The starting design was a 126-residue nanobody that laid all three CDR loops against a largely helical face of its target, a NIPSNAP domain-containing protein from the PVC group. The structures and effects described here were predicted by computation, and none was checked by experiment.

Target: MSRIVSIHEYELRPGVDPAEFERAVLRYWGEGRPHLPGLEDRWLLKGIKGHRCGRYAAVWIYRDRVSWEAVWGPPDRPVDRRGYPPEWIAWEEFIGQFLDRDPDRIVFSVYEVCR

Starting binder: QVQLQESGGGLVQAGGSLRLSCAASERTSDFYAMGWFRQGPGKEREFAAAINPIAGRTYYADSVKGRFTISRDNDKNTVYLQMNSLKPDDTAVYYCAATRTFPLSKARRPDEYDYWGQGTQVTVSS

Structure prediction before any mutation:
Amino acid sequence: MSRIVSIHEYELRPGVDPAEFERAVLRYWGEGRPHLPGLEDRWLLKGIKGHRCGRYAAVWIYRDRVSWEAVWGPPDRPVDRRGYPPEWIAWEEFIGQFLDRDPDRIVFSVYEVCR
Amino acid sequence: QVQLQESGGGLVQAGGSLRLSCAASERTSDFYAMGWFRQGPGKEREFAAAINPIAGRTYYADSVKGRFTISRDNDKNTVYLQMNSLKPDDTAVYYCAATRTFPLSKARRPDEYDYWGQGTQVTVSS
Repeated sequence: MSRIVSIHEYELRPGVDPAEFERAVLRYWGEGRPHLPGLEDRWLLKGIKGHRCGRYAAVWIYRDRVSWEAVWGPPDRPVDRRGYPPEWIAWEEFIGQFLDRDPDRIVFSVYEVCR
Repeated sequence: QVQLQESGGGLVQAGGSLRLSCAASERTSDFYAMGWFRQGPGKEREFAAAINPIAGRTYYADSVKGRFTISRDNDKNTVYLQMNSLKPDDTAVYYCAATRTFPLSKARRPDEYDYWGQGTQVTVSS
């Protein structure tokens, strides 16, 4: 059983106070949203070194490949936006308020944990 | 308890300008949306403008777009509505509203707002 880790990189709109952004995201997640099948954890990260220094990412941790594919489709045949969970669409609308880019243009990568 | 206090209403001639203020008793950055709704004589309450005070993203009703500007000053816990090129049809009681829940309709629906001011009258004479 290998966990799946999805990493979404964020660029904040100019003028957004980073501390207020952090508080808003953690409050949204504290309400239990988004609720996704197989999602076990989520982390908001702030870069402390390198090209992402001072920049944010969200990490989404799924129980296994089967659970992740049940939501998103296989990597070579992903579901399109019409098949997205409604809670994910709501999350994209929320997080997009704070971002310099359209949420569907966020840089992301999905990894399988090697053990 | 959240309290919202509007000010800046009054009588103005058509083509004129007014600036409404809404002072909040708590940090404006505690809200996902603050906005202005208005109710004209014999009409239902309707959306005018909204802002996410943290992100700065704004929304406008088509009827006011280009004439009204919503802004915030989080240091003063205040949201403003600058109303330019006023028309007699803009005559209404203007209400400030706020919510701590992220609105599903991009802040356009009154039922998504938890806190309301008492309203301030704006009268535009021809």

Numbering runs sequentially along each chain, with no antibody scheme. CDR1 met the target helix bearing Glu20, Arg23, Ala24 and Arg27, and the binder's own Arg27 formed a salt bridge with target Glu20. CDR2 lay against target Arg13, Gln97 and Phe98, while Phe102 of CDR3 rested on target Glu93, Phe94 and Gln97. Each mutant was built from the best design so far, called the working design, and compared with it.

## Mutant 1: Asn52Met/Gly56Gln

In CDR2, Asn52 had only brushed target Gln97 and Phe98, and Gly56 had grazed target Arg13. The variant was predicted to lose much of its affinity. No reliable binding mode emerged, so the contacts offered no explanation, though replacing a flexible glycine may have distorted the loop.

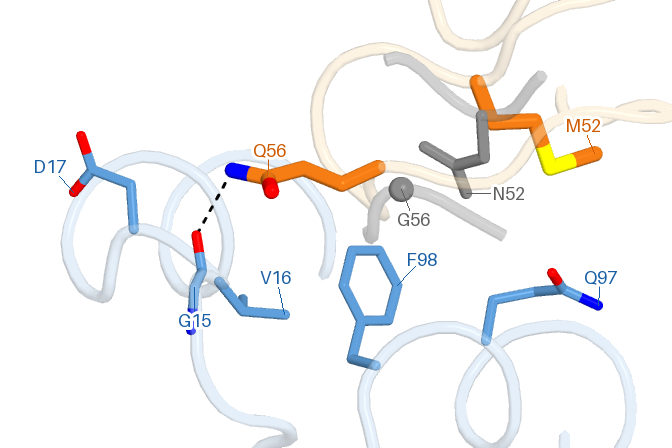
Gly56Gln and Asn52Met, with old side chains in gray, new ones in orange, and target residues including Val16, Gln97 and Phe98 in blue. Each close-up shows one of several predicted models, with close polar atoms joined by dashes; the discussion ignores those that don't recur across predictions.

## Mutant 2: Asp30Arg/Tyr32Phe/Arg108Leu

Binder Tyr32 had lain against target Ala24, Arg27 and Phe94, hydrogen-bonding to the first two. Binder Asp30 had skimmed that arginine, and Arg108 had no steady partner. Modelled binding was far weaker, and the mutant could not be placed with confidence. Losing the hydroxyl, or bringing positive charge toward target Arg27, may have been responsible.

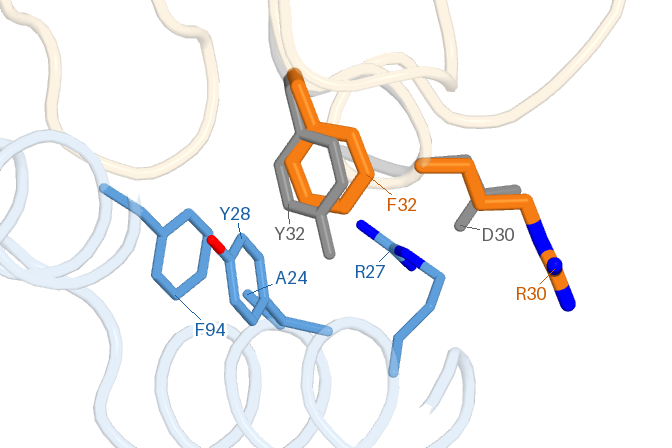
Tyr32Phe and Asp30Arg overlaid on the earlier pose, with target Ala24, Arg27 and Phe94.

## Mutant 3: Ala55Ile/Arg57Leu/Phe102Met

Binder Ala55 had sat against target Gln97 and Phe98, Arg57 had hydrogen-bonded to the target Gly96 backbone, and Phe102 had covered target Phe94. The edits left a much weaker predicted binder with no settled orientation. Leucine's side chain cannot donate hydrogen bonds, although crowding at 55 or the lost ring at 102 could also have mattered.

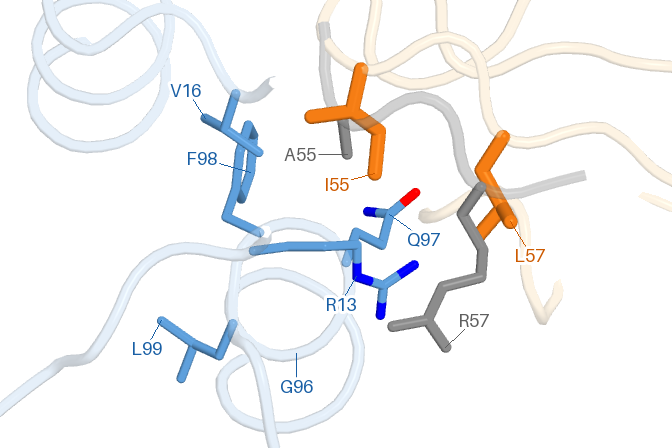
Ala55Ile and Arg57Leu with target Arg13 and Gly96 through Leu99.

## Mutant 4: Ser29Thr/Tyr32Asp/Leu104Thr

Binder Ser29 had rested on target Glu20, Tyr32 had spanned target Ala24, Arg27 and Phe94, and Leu104 had just reached target Glu93. The computed grip was tighter than before, and this became the working design.

Binder Thr29 added a hydrogen bond to target Glu20, Asp32 formed a salt bridge with target Arg27, and Thr104 remained marginal. Matching the helix's charged side chains probably outweighed the lost aromatic packing, though no single edit could be credited.

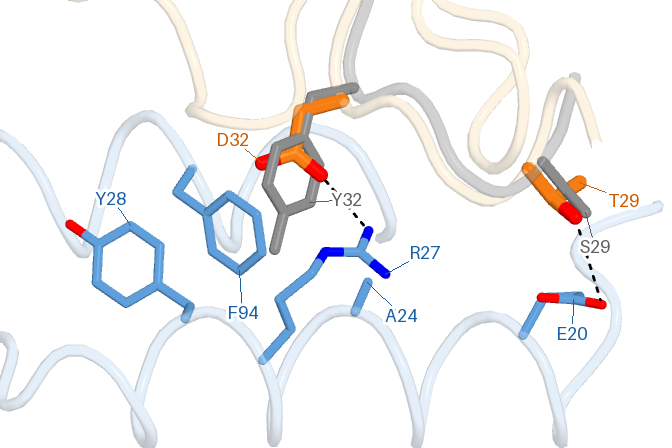
Tyr32Asp and Ser29Thr with target Glu20, Ala24, Arg27 and Phe94.

## Mutant 5: Asp32Tyr/Asn52Gln/Arg57Gln

Binder Asp32 had paired with target Arg27, Asn52 had made only light contact, and Arg57 had hydrogen-bonded to the target backbone at Gly96, Gln97 and Leu99. The edits severely compromised predicted affinity, leaving no dependable pose. They plausibly weakened two polar anchors at once, since tyrosine lacks aspartate's charge and glutamine lacks arginine's reach.

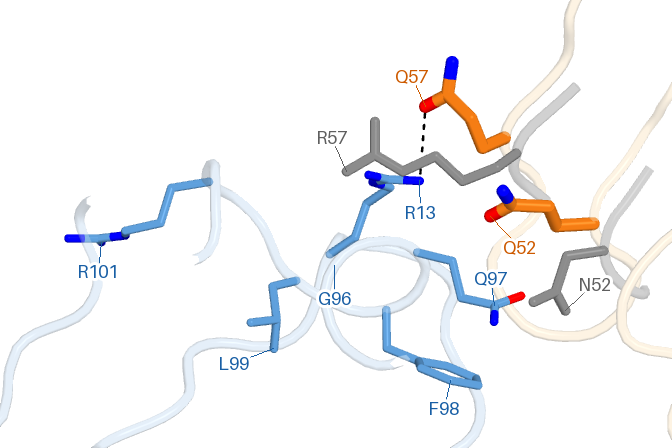
Arg57Gln and Asn52Gln with target Arg13 and Gly96 through Leu99.

## Mutant 6: Ser105Gly/Asp111Glu

Neither CDR3 residue had touched the target consistently. The variant was predicted to keep about the same affinity and was not carried forward. Binder Gly105 grazed target Glu93 and binder Thr101 met target Glu31, but the backbone of binder Ala55 lost its hydrogen bond to target Arg13. These small changes may have cancelled.

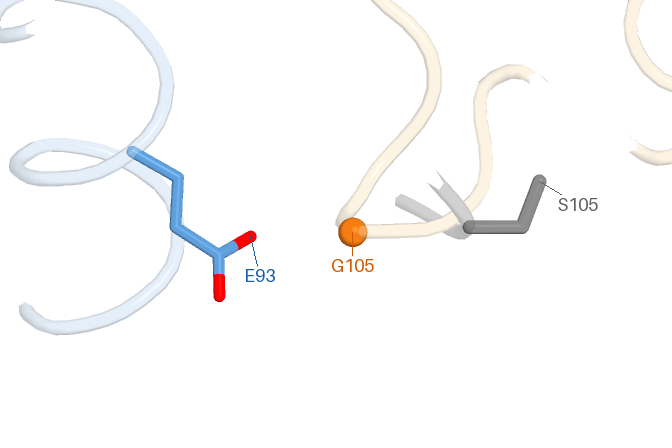
Ser105Gly beside target Glu93.

## Mutant 7: Arg100Lys/Ser105Gly/Glu112Gln

In CDR3, Arg100 had lightly touched target Arg27 and Glu31, while Ser105 and Glu112 had no lasting contacts. Binding was computed to be stronger than that of the working design, and all three edits were kept.

The backbone of binder Gly105 now hydrogen-bonded to target Glu93, while Lys100 and Gln112 found no new partners. Glycine may have let the loop turn toward the carboxylate, but it had brought no net gain in mutant 6, so its companions probably mattered.

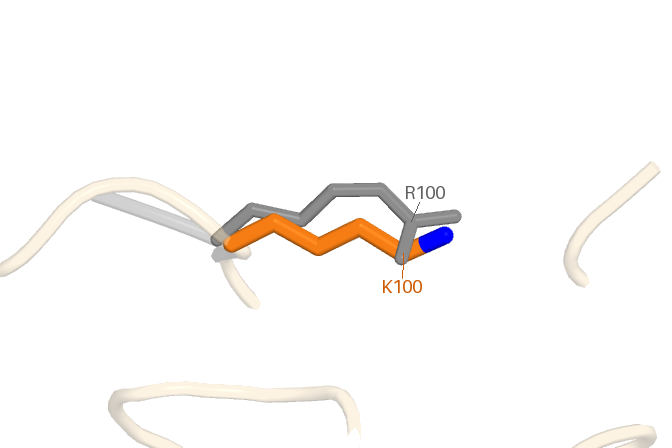
Arg100Lys, with no target residue near enough to be drawn.

## Mutant 8: Asp32Trp/Ile54Val/Phe102Val

Binder Asp32 had held target Arg27, Ile54 had leaned on target Glu20 and Phe98, and Phe102 had covered target Glu93, Phe94 and Gln97. The edits made the nanobody a far weaker binder in the model.

Trp32 spread over target Ala24, Arg27, Tyr28 and Phe94, Val54 kept the same partners, and Val102 met target Tyr28, Arg33 and Phe94. The new packing apparently could not make up for the lost salt bridge and two smaller hydrophobic side chains.

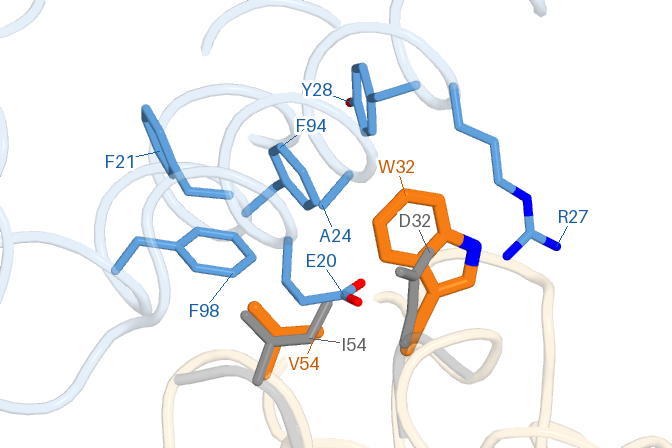
Ile54Val and Asp32Trp with target Glu20, Arg27, Tyr28, Phe94 and Phe98.

## Mutant 9: Thr29Ala/Pro103Val

Binder Thr29 had hydrogen-bonded to target Glu20, whereas Pro103 had no regular partner. The predicted grip was much looser. Ala29 lost that bond and Val103 merely brushed target Arg33, although binder Asn52 gained a hydrogen bond to target Gln97. The missing hydroxyl was one likely cost, and removing proline may also have loosened CDR3 beside Phe102.

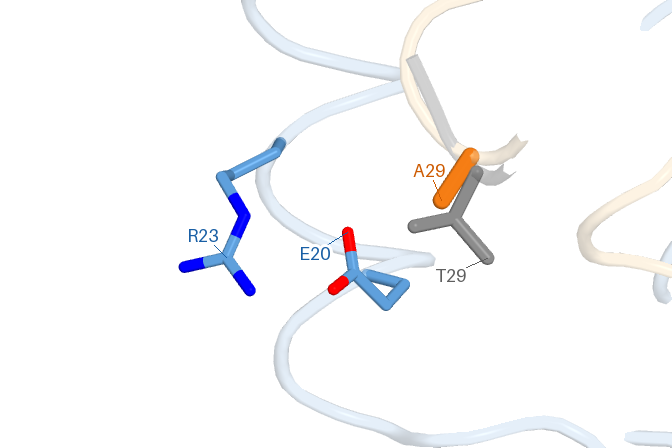
Thr29Ala with target Glu20 and Arg23.

## Mutant 10: Ala55Tyr/Tyr59Ala

Binder Ala55 had nestled against target Gln97 and Phe98, and Tyr59 had hydrogen-bonded to the same glutamine. The pair sharply reduced computed affinity, and no convincing complex formed. An aromatic ring probably did not fit where alanine's methyl group had been, though that edit was not isolated.

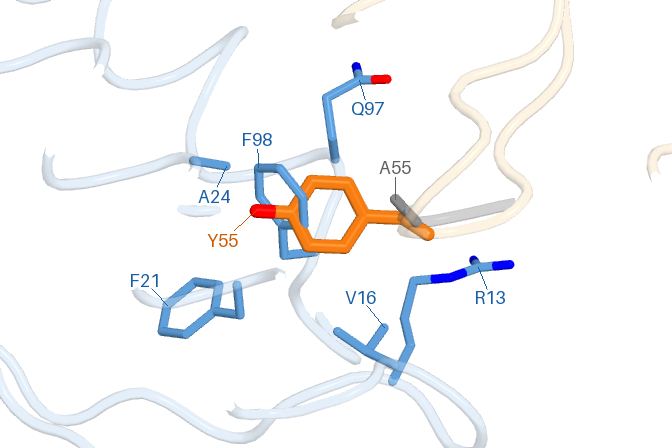
Ala55Tyr overlaid on the earlier pose, with target Arg13, Val16, Gln97 and Phe98.

## Mutant 11: Ile54Val/Ala55Val

Both binder residues had touched target Phe98, and the Ala55 backbone had bonded to target Arg13. The variant was expected to suffer a large loss of affinity. The valines kept their packing partners, but the bond to target Arg13 vanished, and binder Arg57 lost its bonds to target Gly96 and Gln97. Even modest reshaping here seemed to unseat the neighbouring arginine.

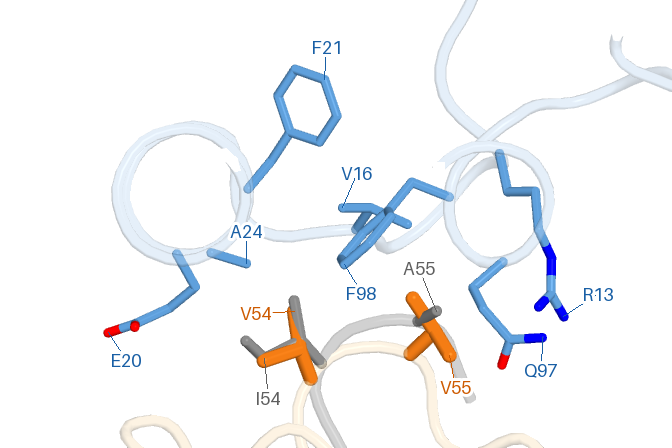
Ile54Val and Ala55Val with target Arg13, Glu20, Gln97 and Phe98.

## Mutant 12: Tyr59Gly/Ala107Gly

Binder Tyr59 had hydrogen-bonded to target Gln97, and Ala107 had made no steady contact. Predicted binding was stronger, and the mutant became the working design. Neither glycine engaged the target, so their contacts did not explain the gain. The tyrosine's bond appeared dispensable, and added backbone freedom may have helped the loops settle.

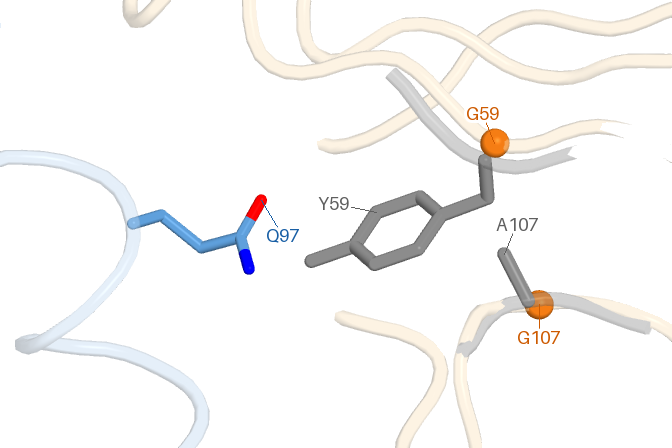
Tyr59Gly and Ala107Gly with target Gln97.

## Mutant 13: Asp30Arg/Arg57Ile/Thr104Ala

By this stage binder Asp30 had a salt bridge with target Arg23, Thr104 lay against target Ala90 and Glu93, and Arg57 still held the target backbone. The edits produced a much poorer predicted binder.

Arg30 lost the salt bridge, Ile57 kept the packing without the hydrogen bonds, and Ala104 scarcely reached target Glu93. Binder Lys106 also lost its backbone bond to that glutamate. Losses across all three loops probably added up.

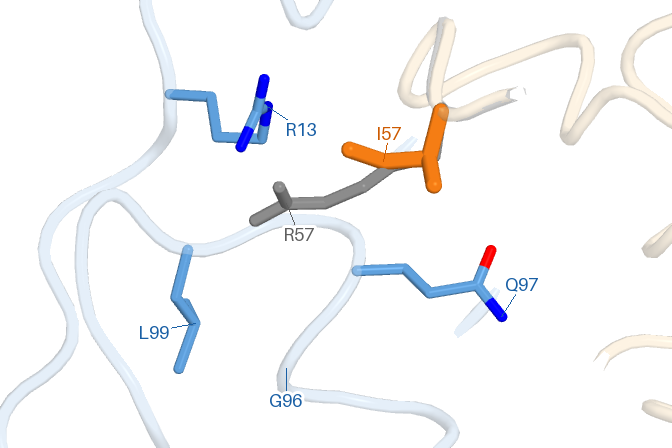
Arg57Ile with target Arg13, Gly96, Gln97 and Leu99.

## Mutant 14: Arg27Lys/Thr29Asn/Arg57Glu

Binder Arg27 and Arg57 had sat near like charges, target Arg23 and Arg13 respectively, and Thr29 had bonded to target Glu20. The modelled grip was far looser, with no trustworthy pose. Glutamate at 57 would complement target Arg13 in charge, but it cannot donate hydrogen bonds to backbone carbonyls, which may have mattered more. The CDR1 edits could also have contributed.

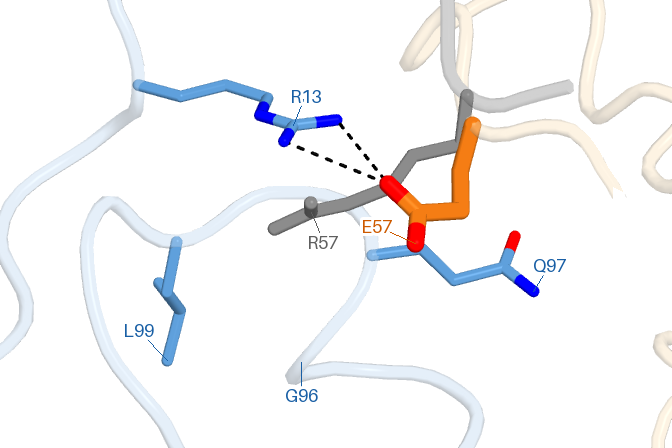
Arg57Glu with target Arg13, Gly96, Gln97 and Leu99.

## Mutant 15: Asp30Ile/Ile54Asn/Gly105Ser

Binder Asp30 had paired with target Arg23, Ile54 had rested on target Glu20 and Phe98, and Gly105 had bonded to target Glu93. The edits cut predicted affinity heavily, and the binder's placement became uncertain. A nonpolar group facing arginine and a polar amide facing phenylalanine were both plausible mismatches.

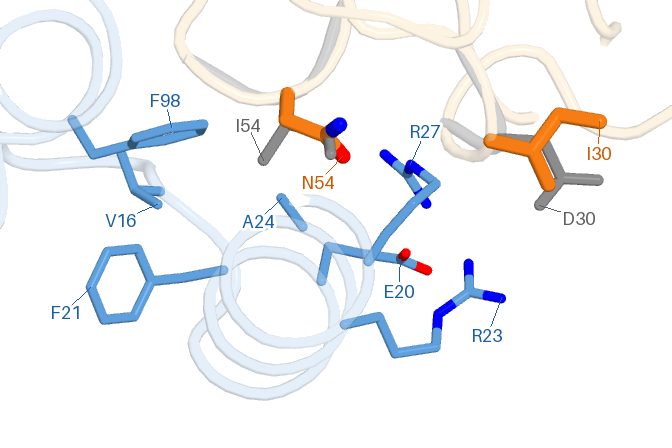
Ile54Asn and Asp30Ile overlaid on the earlier pose, with target Glu20, Arg23 and Phe98.

## Mutant 16: Ala55Ser/Asp111Glu

Binder Ala55 had touched target Gln97 and Phe98, while Asp111 had no stable partner. The variant was predicted to lose a great deal of affinity. Ser55 gained a hydrogen bond to the target Gln97 backbone, but in CDR3, Phe102 lost its packing against target Tyr28, as did Thr104 against target Ala90 and Glu93. Either edit may have shifted how the binder sat.

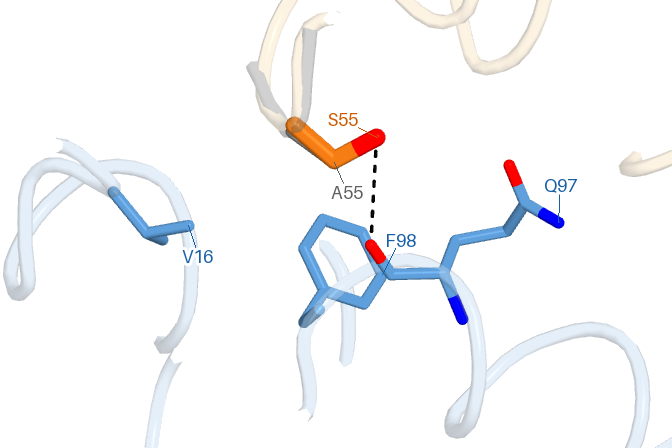
Ala55Ser with target Val16, Gln97 and Phe98.

## Mutant 17: Thr29Gly/Ala55Trp/Thr104Leu

Binder Thr29 had engaged target Glu20, Ala55 had met target Gln97 and Phe98, and Thr104 had met target Ala90 and Glu93. Computed binding fell far below that of the working design, and no clear pose remained. Tryptophan was probably too bulky for position 55, and glycine at 29 offered no hydroxyl.

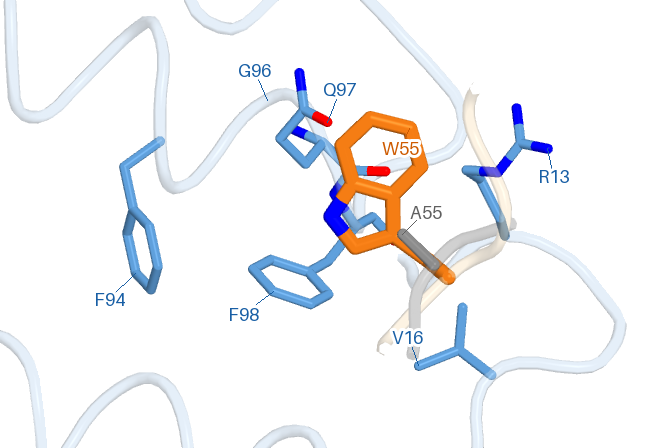
Ala55Trp overlaid on the earlier pose, with target Arg13, Phe94, Gln97 and Phe98.

## Mutant 18: Asn52Ser/Arg57Thr

Binder Asn52 had skimmed target Gln97 and Phe98, and Arg57 had bonded to the target backbone at Gly96, Gln97 and Leu99. The edits left the binder much weaker by prediction. Ser52 gained a hydrogen bond to target Gln97, but Thr57 only grazed target Arg13 and Gln97. Threonine seemed too short to replace the arginine's bonds.

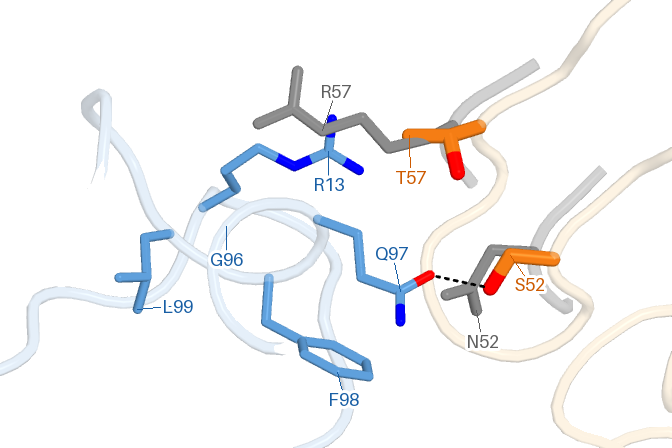
Arg57Thr and Asn52Ser with target Arg13 and Gly96 through Leu99.

## The final design and what the target favored

The best design was mutant 12, with predicted binding far stronger than at the start. It carried Ser29Thr/Tyr32Asp/Tyr59Gly/Arg100Lys/Leu104Thr/Ser105Gly/Ala107Gly/Glu112Gln.

Final binder: QVQLQESGGGLVQAGGSLRLSCAASERTTDFDAMGWFRQGPGKEREFAAAINPIAGRTGYADSVKGRFTISRDNDKNTVYLQMNSLKPDDTAVYYCAATKTFPTGKGRRPDQYDYWGQGTQVTVSS

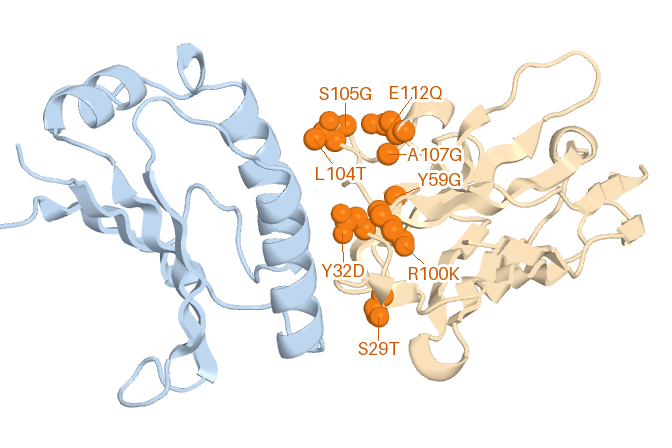
The whole final complex, with the target in pale blue, the binder in pale orange and side chains that differ from the start as orange spheres.

Because edits always came in groups, the preferences at single positions remained inferences. In CDR1, the predictions favored short polar side chains matched to the charged helix: threonine at 29 for target Glu20, and aspartates at 30 and 32 for target Arg23 and Arg27.

In CDR2, they favored isoleucine at 54 and a small alanine at 55 against target Phe98, with a long, hydrogen-donating arginine at 57 reaching the target backbone. In CDR3, they favored phenylalanine at 102 against target Tyr28 and Phe94, threonine at 104 against target Ala90, and backbone bonds from Gly105 and Lys106 to target Glu93. Glycines at binder positions 59 and 107 helped as a pair without steady contact.

The predictions disfavored every mutant that enlarged binder Ala55, replaced Ile54 or Arg57, or gave up the CDR1 salt bridges or the Thr29 hydroxyl. Extra packing or a new hydrogen bond elsewhere never made up for those changes.